The target is a WYL domain-containing protein from Halobacillus: MSDLMVRAKEEKAKIEIIYMSGQGTLTQRMIRVIAIRDTYILAYCFNRKEVRAFHTENILSAFPITNSRGVGA

The starting binder was a nanobody: QVQLVESGGGLVQPGGSLRLSCAASGSTSSIIFVGWYRQAPGEQRESVASMSDAGDILYADSVKGRFTISRDNAKNTVALQMNSLKPEDTAVYYCHAIDLYRGVFSDYWGQGTQVTVSS

Structure prediction before any mutation:
Amino acid sequence: MSDLMVRAKEEKAKIEIIYMSGQGTLTQRMIRVIAIRDTYILAYCFNRKEVRAFHTENILSAFPITNSRGVGA
Amino acid sequence: QVQLVESGGGLVQPGGSLRLSCAASGSTSSIIFVGWYRQAPGEQRESVASMSDAGDILYADSVKGRFTISRDNAKNTVALQMNSLKPEDTAVYYCHAIDLYRGVFSDYWGQGTQVTVSS
């Protein structure tokens, strides 16, 4: 996670995360990382079309967007 | 409780320049992010330029090389220098701040300033 986040920030690359919101709801977010801090990241969220802060402890997984098999959906 | 006030909008011809300013007041010590957004009539609001409290910057692709975000020496002021303006830049521009207090993020928005690029 941290290596992918650091690379994504440096390359300004779009990545996908699974994020747990305050009510325990899991959401899939497409983001571009702006800043990485100890307890949160700042990222542009493509789903919301705005910059959001994400608690690091609630980022359950992160993936590069290099697999294009998600075409149909 | 953070208050944001934008200024500097106006009417300008294509190719012209404007400088927007966002002044933040109130409990500003916990602000972790300030940025500029814009919304044209009938469109969704979109991020234009953003800056973290440590100076990390991101621009929308449509404005790279034309717009520059910066912090003023006044510490609580963030500016957006807009050069080579195009009709597609016409929008209401909003200042946005994110605050982190006791583990909770809060969003603050200004009331907006109109930028119109028209021949």

The site lay mostly on the target's beta strands, where Ile34, Tyr40, Leu42, Tyr44 and Val51 offered hydrophobic surface alongside the basic Lys9, Arg32, Arg37 and Lys49. Numbering is sequential along each chain, not by an antibody scheme. All structures and outcomes here were computed, with no experiments behind them.

The first mutant combined L100T and F105I in CDR3, and here's the deal: it was predicted to bind far worse than the start. Both original residues had rested on target Tyr40, with Phe105 also reaching target Ala53 and His55. The smaller, beta-branched replacements may have covered that patch poorly, though the model gave no reliable pose.

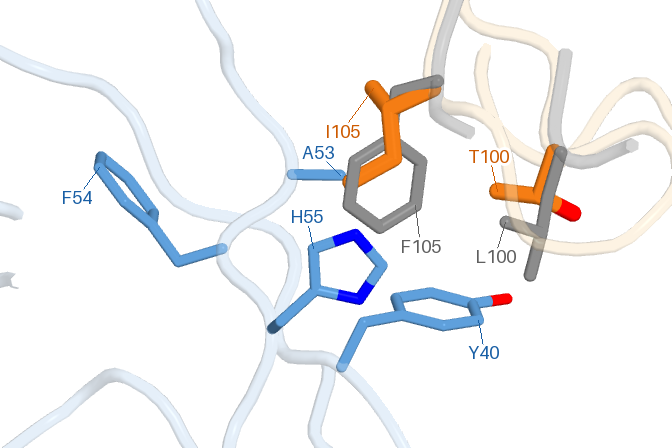
F105I and L100T, with old side chains gray, new ones orange, and target Tyr40, Ala53, Phe54 and His55 blue. Throughout, dashed lines are the polar contacts of just the one model drawn; a bond that most other predictions lack is treated as absent in the text.

With H96W and G103Y in CDR3, predicted binding was weaker than for the current lead, still the starting design. Trp96 packed against target Val51, which histidine had only grazed, and Tyr103 kept glycine's backbone hydrogen bond to target His55. Further contacts appeared elsewhere, so the contacts don't explain the loss.

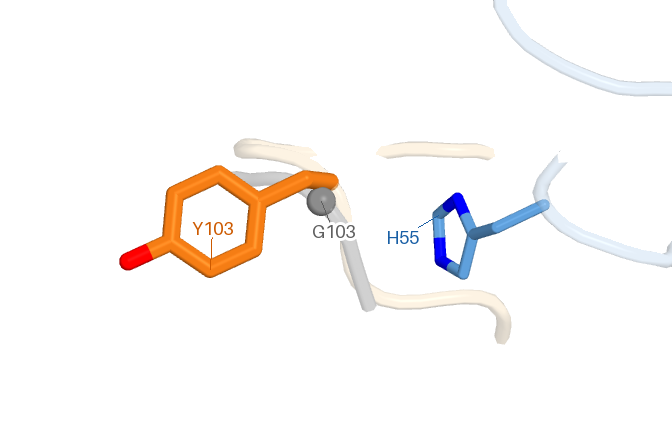
G103Y beside target His55.

F33L in CDR1 plus D56L in CDR2 made the modelled binder less sticky. Phe33 had sat against target Leu42 and Val51, while Asp56 had formed salt bridges with target Lys9 and Arg37. The new pose was uncertain, but leucine cannot make those bridges, which offered one plausible cause.

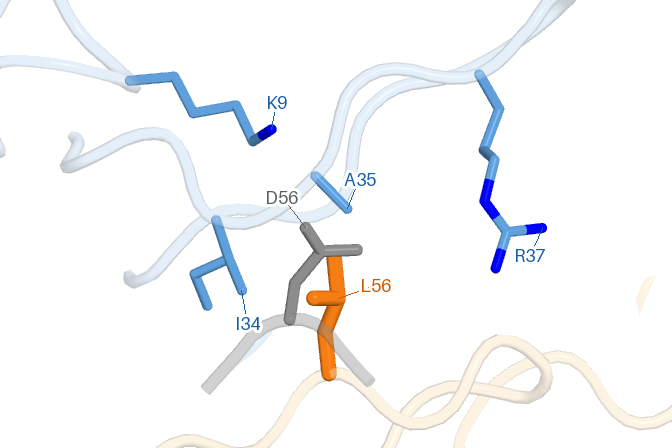
D56L among target Lys9, Ile34, Ala35 and Arg37.

As for the L100N and F105Y mutant, it was predicted to bind far worse. Both mutations added polar groups where CDR3 had laid hydrophobic side chains on target Tyr40. Burying such groups can be costly, although there was no dependable pose to confirm that.

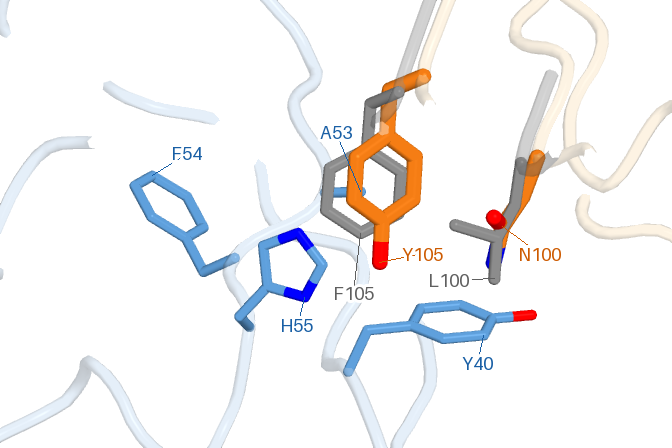
F105Y and L100N near target Tyr40, Ala53, Phe54 and His55.

With D53F and F105L in place, computed binding was far weaker, and the binder's placement was unclear. Phenylalanine could not replace the salt bridge from CDR2's Asp53 to target Arg37, and Leu105 had no ring to offer target Tyr40 and His55. Either loss could have mattered.

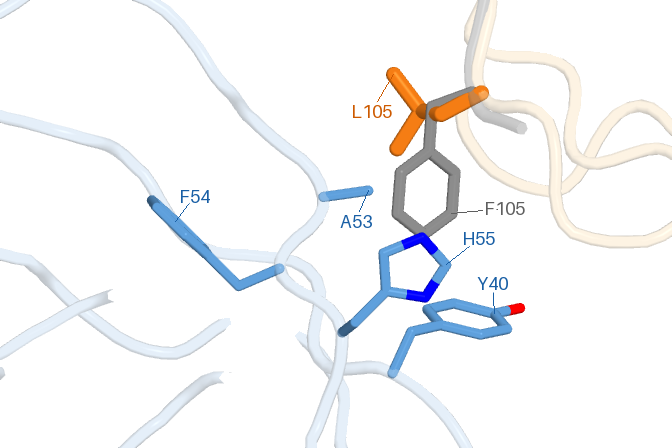
F105L laid onto the earlier design's pose, with target Tyr40, Ala53, Phe54 and His55.

I32V and F105A left the binder far less sticky in the prediction, without a convincing pose. Ile32 in CDR1 had touched target Leu42 and shared target Tyr40 with Phe105. Trimming both side chains probably removed too much packing around that tyrosine.

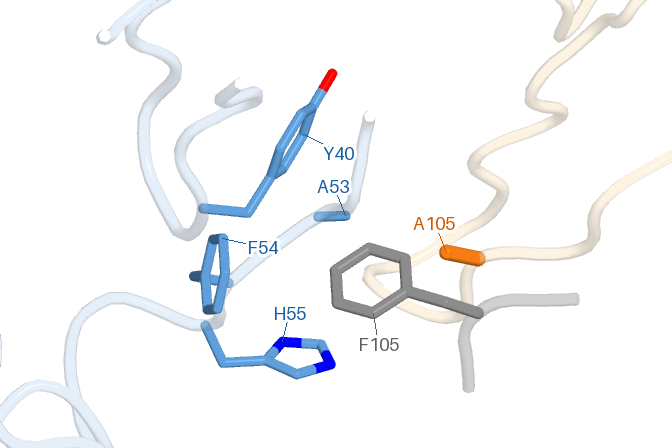
F105A facing target Tyr40, Ala53, Phe54 and His55.

Next came G103A with F105W, a mutant predicted to bind far worse. Gly103 and Phe105 had both met target His55, one by its backbone and one by its ring. Alanine may have restricted the loop, or tryptophan may have been too bulky; no trustworthy pose settled it.

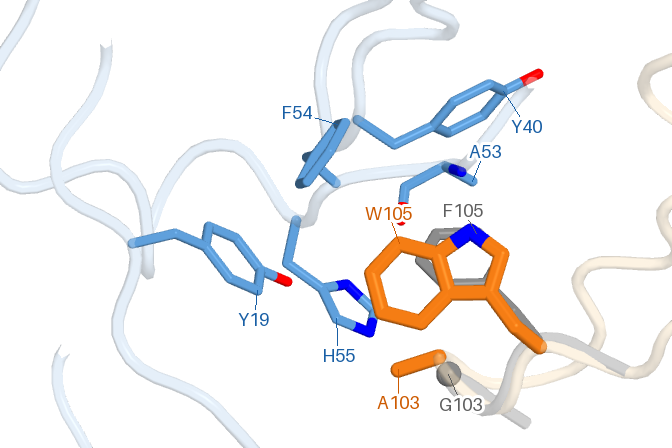
F105W and G103A laid onto the earlier design's pose, with target Tyr19, Tyr40, Ala53, Phe54 and His55.

With D56N and L58M in CDR2, expected binding was weaker and the pose unresolved. Asparagine kept roughly the shape of Asp56 but lacked its charge for target Lys9 and Arg37, again suggesting that an acid mattered here. Leu58 had packed against target Arg32 and Ile34, however, so the more flexible methionine could also have contributed.

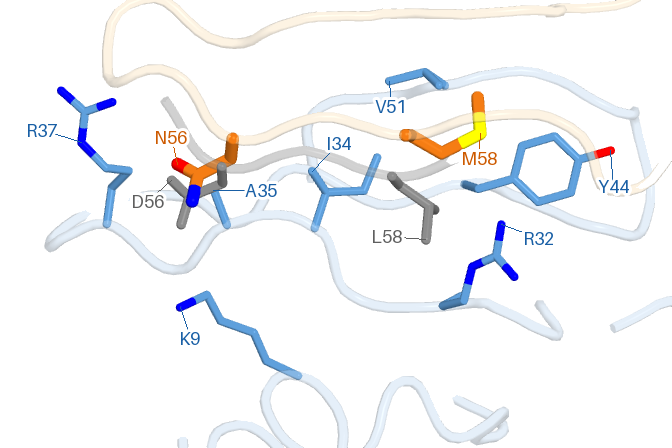
D56N and L58M with target residues including Lys9, Arg32, Ile34 and Arg37.

S50K with F105L rendered the modelled binder far less sticky, with no reliable placement. Ser50 in CDR2 had only brushed target Ile34 and Val51, unpromising neighbors for a long, charged lysine. The Phe105 ring was also gone again, so neither mutation could be blamed alone.

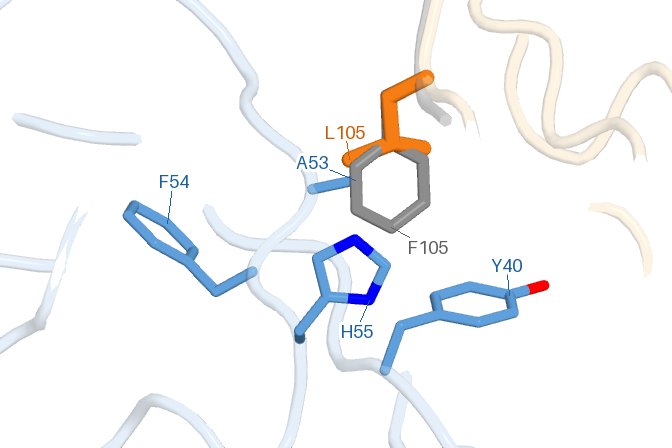
F105L overlaid on the earlier design's pose, beside target Tyr40, Ala53, Phe54 and His55.

For I32Q with D53H, the prediction was far worse binding. Glutamine put a polar group where Ile32 had met target Tyr40 and Leu42, and histidine removed an acid that had paired with target Arg37. Both were plausible mismatches, though the new contacts could not be established.

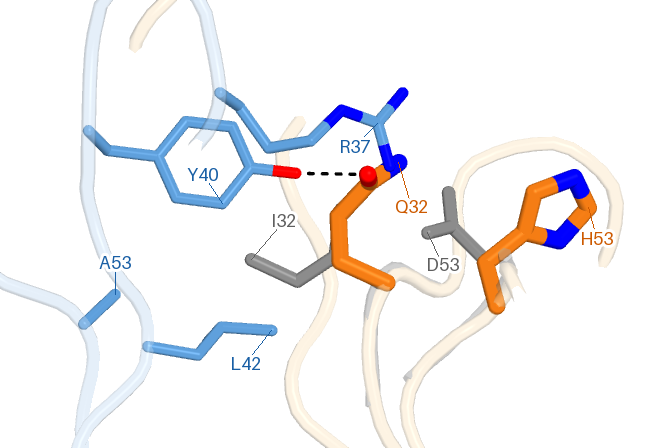
I32Q and D53H near target Arg37, Tyr40, Leu42 and Ala53.

With A54R in CDR2 and L100D in CDR3, predicted binding was stronger, and this mutant became the current lead. Arg54 packed against target Arg37, which alanine had hardly reached, while Asp100 gave up most of leucine's contact with target Tyr40. Arginines can stack despite their like charges, and the binder's nearby Asp53 and Asp56 may have eased the repulsion. Still, the contacts don't clearly explain the gain. Leu100 was evidently dispensable here, which cast more suspicion on the Phe105 mutations paired with L100T and L100N.

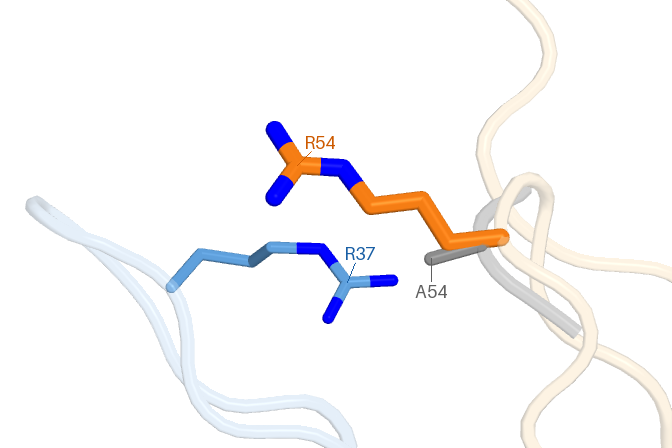
A54R next to target Arg37.

Adding F33M and Y101E made the binder stickier in the model, and both were carried forward. Met33 kept phenylalanine's contacts with target Leu42 and Val51 and also reached target Ile34. In the framework, Gln44 gained a hydrogen bond to the backbone of target Arg48, while Glu46 packing and a Ser47 backbone hydrogen bond engaged target Lys49. Position 101 in CDR3 made no lasting contact before or after, although its new negative charge might have suited this basic site.

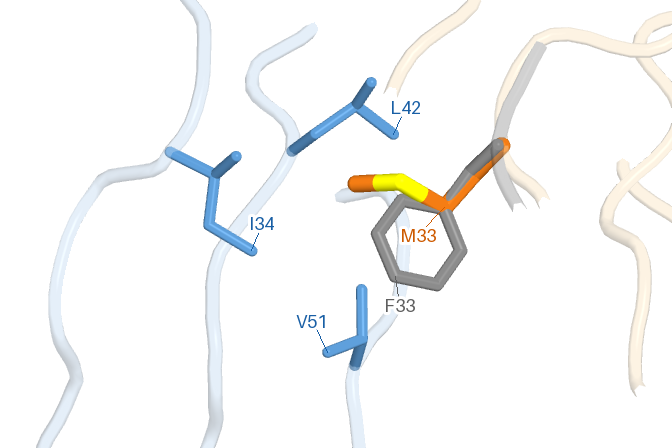
F33M with target Ile34, Leu42 and Val51.

Here's how S52D with L58M went: it was predicted to bind about as well as the current lead, and was not kept. Asp52 turned serine's hydrogen bond with target Arg37 into a salt bridge and touched target Leu42, but Asp56 lost its own bridge to that arginine and its contact with target Ala35. The acids may simply have competed for one partner. Met58 retained target Ile34 and Tyr44 but let go of Arg32.

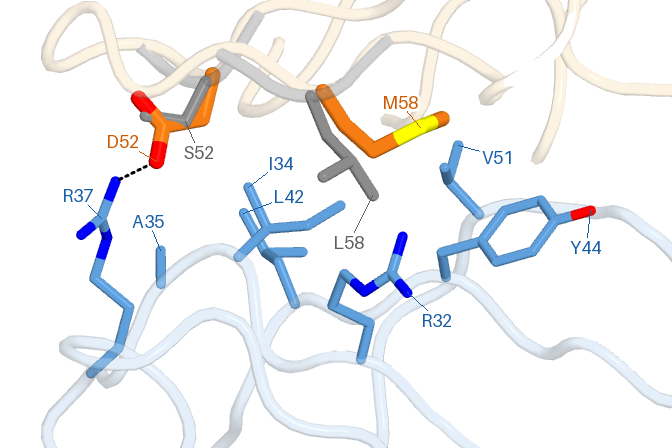
L58M and S52D with target residues including Arg32, Ile34, Arg37, Leu42 and Tyr44.

With M33L and D56E in place, computed binding was stronger, making this the current lead. Glu56 kept the salt bridges to target Lys9 and Arg37 and the packing on Ile34 and Ala35, and its longer chain now lay against that lysine too. Leu33 held target Leu42 and Val51 but lost Ile34. Neither mutation was tested alone, but leucine's acceptance here suggested that D56L had been the trouble in the earlier pairing with F33L.

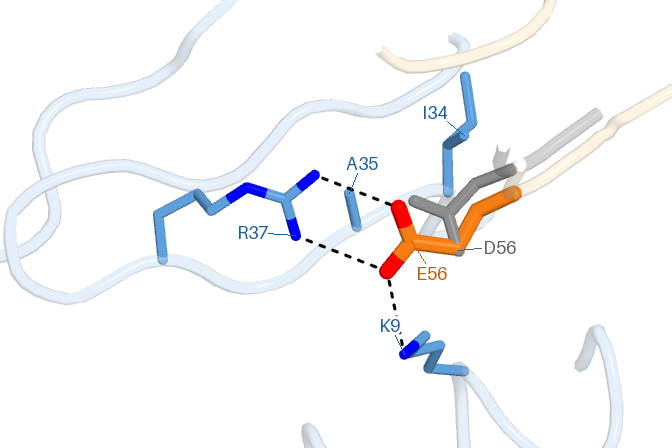
D56E among target Lys9, Ile34, Ala35 and Arg37.

D53L and L58D made the binder far less sticky in the prediction, leaving no credible pose. Leu53 could not bridge to target Arg37 as aspartate had. Leu58 had packed against target Arg32, Ile34 and Tyr44, and a short acid probably suited that largely hydrophobic spot poorly, despite the arginine.

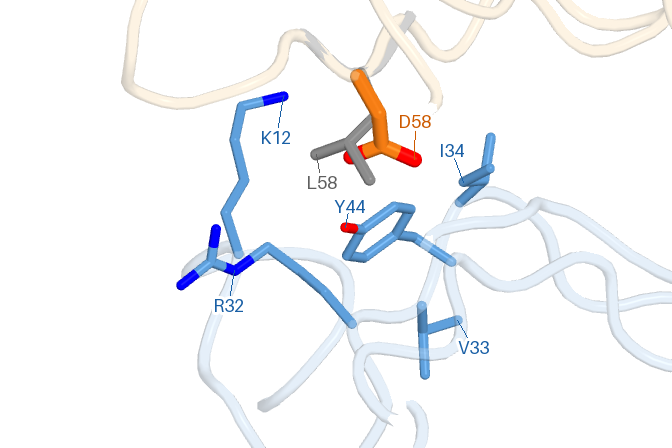
L58D laid onto the earlier design's pose, with target Lys12, Arg32, Val33, Ile34 and Tyr44.

The E56R and L58Y mutant was predicted to bind far worse than the current lead. Arg56 reversed the charge that had paired with target Lys9 and Arg37, and tyrosine may have crowded leucine's place by target Ile34 and Tyr44. Without a dependable pose, repulsion and crowding both remained inferences.

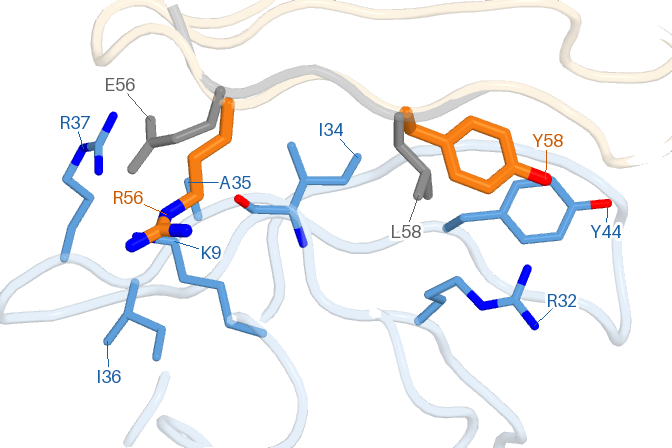
E56R and L58Y laid onto the earlier design's pose, with target residues including Lys9, Arg32, Ile34, Arg37 and Tyr44.

The best design overall carried F33L, A54R, D56E, L100D and Y101E, and was predicted to bind far better than the start, with a confidently modelled interface: QVQLVESGGGLVQPGGSLRLSCAASGSTSSIILVGWYRQAPGEQRESVASMSDRGEILYADSVKGRFTISRDNAKNTVALQMNSLKPEDTAVYYCHAIDDERGVFSDYWGQGTQVTVSS

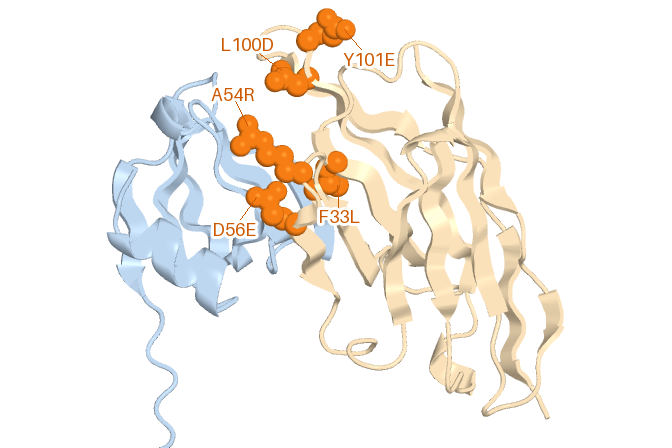
The final complex, with the target pale blue, the binder pale orange, and side chains changed from the start as orange spheres.

For this target, the predictions favored hydrophobic packing on the strands, with acids placed to meet the basic residues. That meant Ile32 against target Tyr40 and Leu42, leucine or methionine at 33 over target Leu42 and Val51, and Leu58 by target Ile34 and Tyr44. In CDR3, they favored Gly103 and Phe105 beside target His55; every mutant replacing Phe105 fared far worse, though each carried a second mutation. Framework Tyr37, Gln44, Glu46 and Ser47 added contacts along target residues 48 to 51.

The favored acids were Asp53 for target Arg37 and Glu56 for target Lys9 and Arg37, with arginine accepted at binder position 54 and acids at 100 and 101. The predictions argued against removing or reversing the charges at 53 and 56, against polar residues at 32 and 58, and against assuming that an extra contact would improve the design.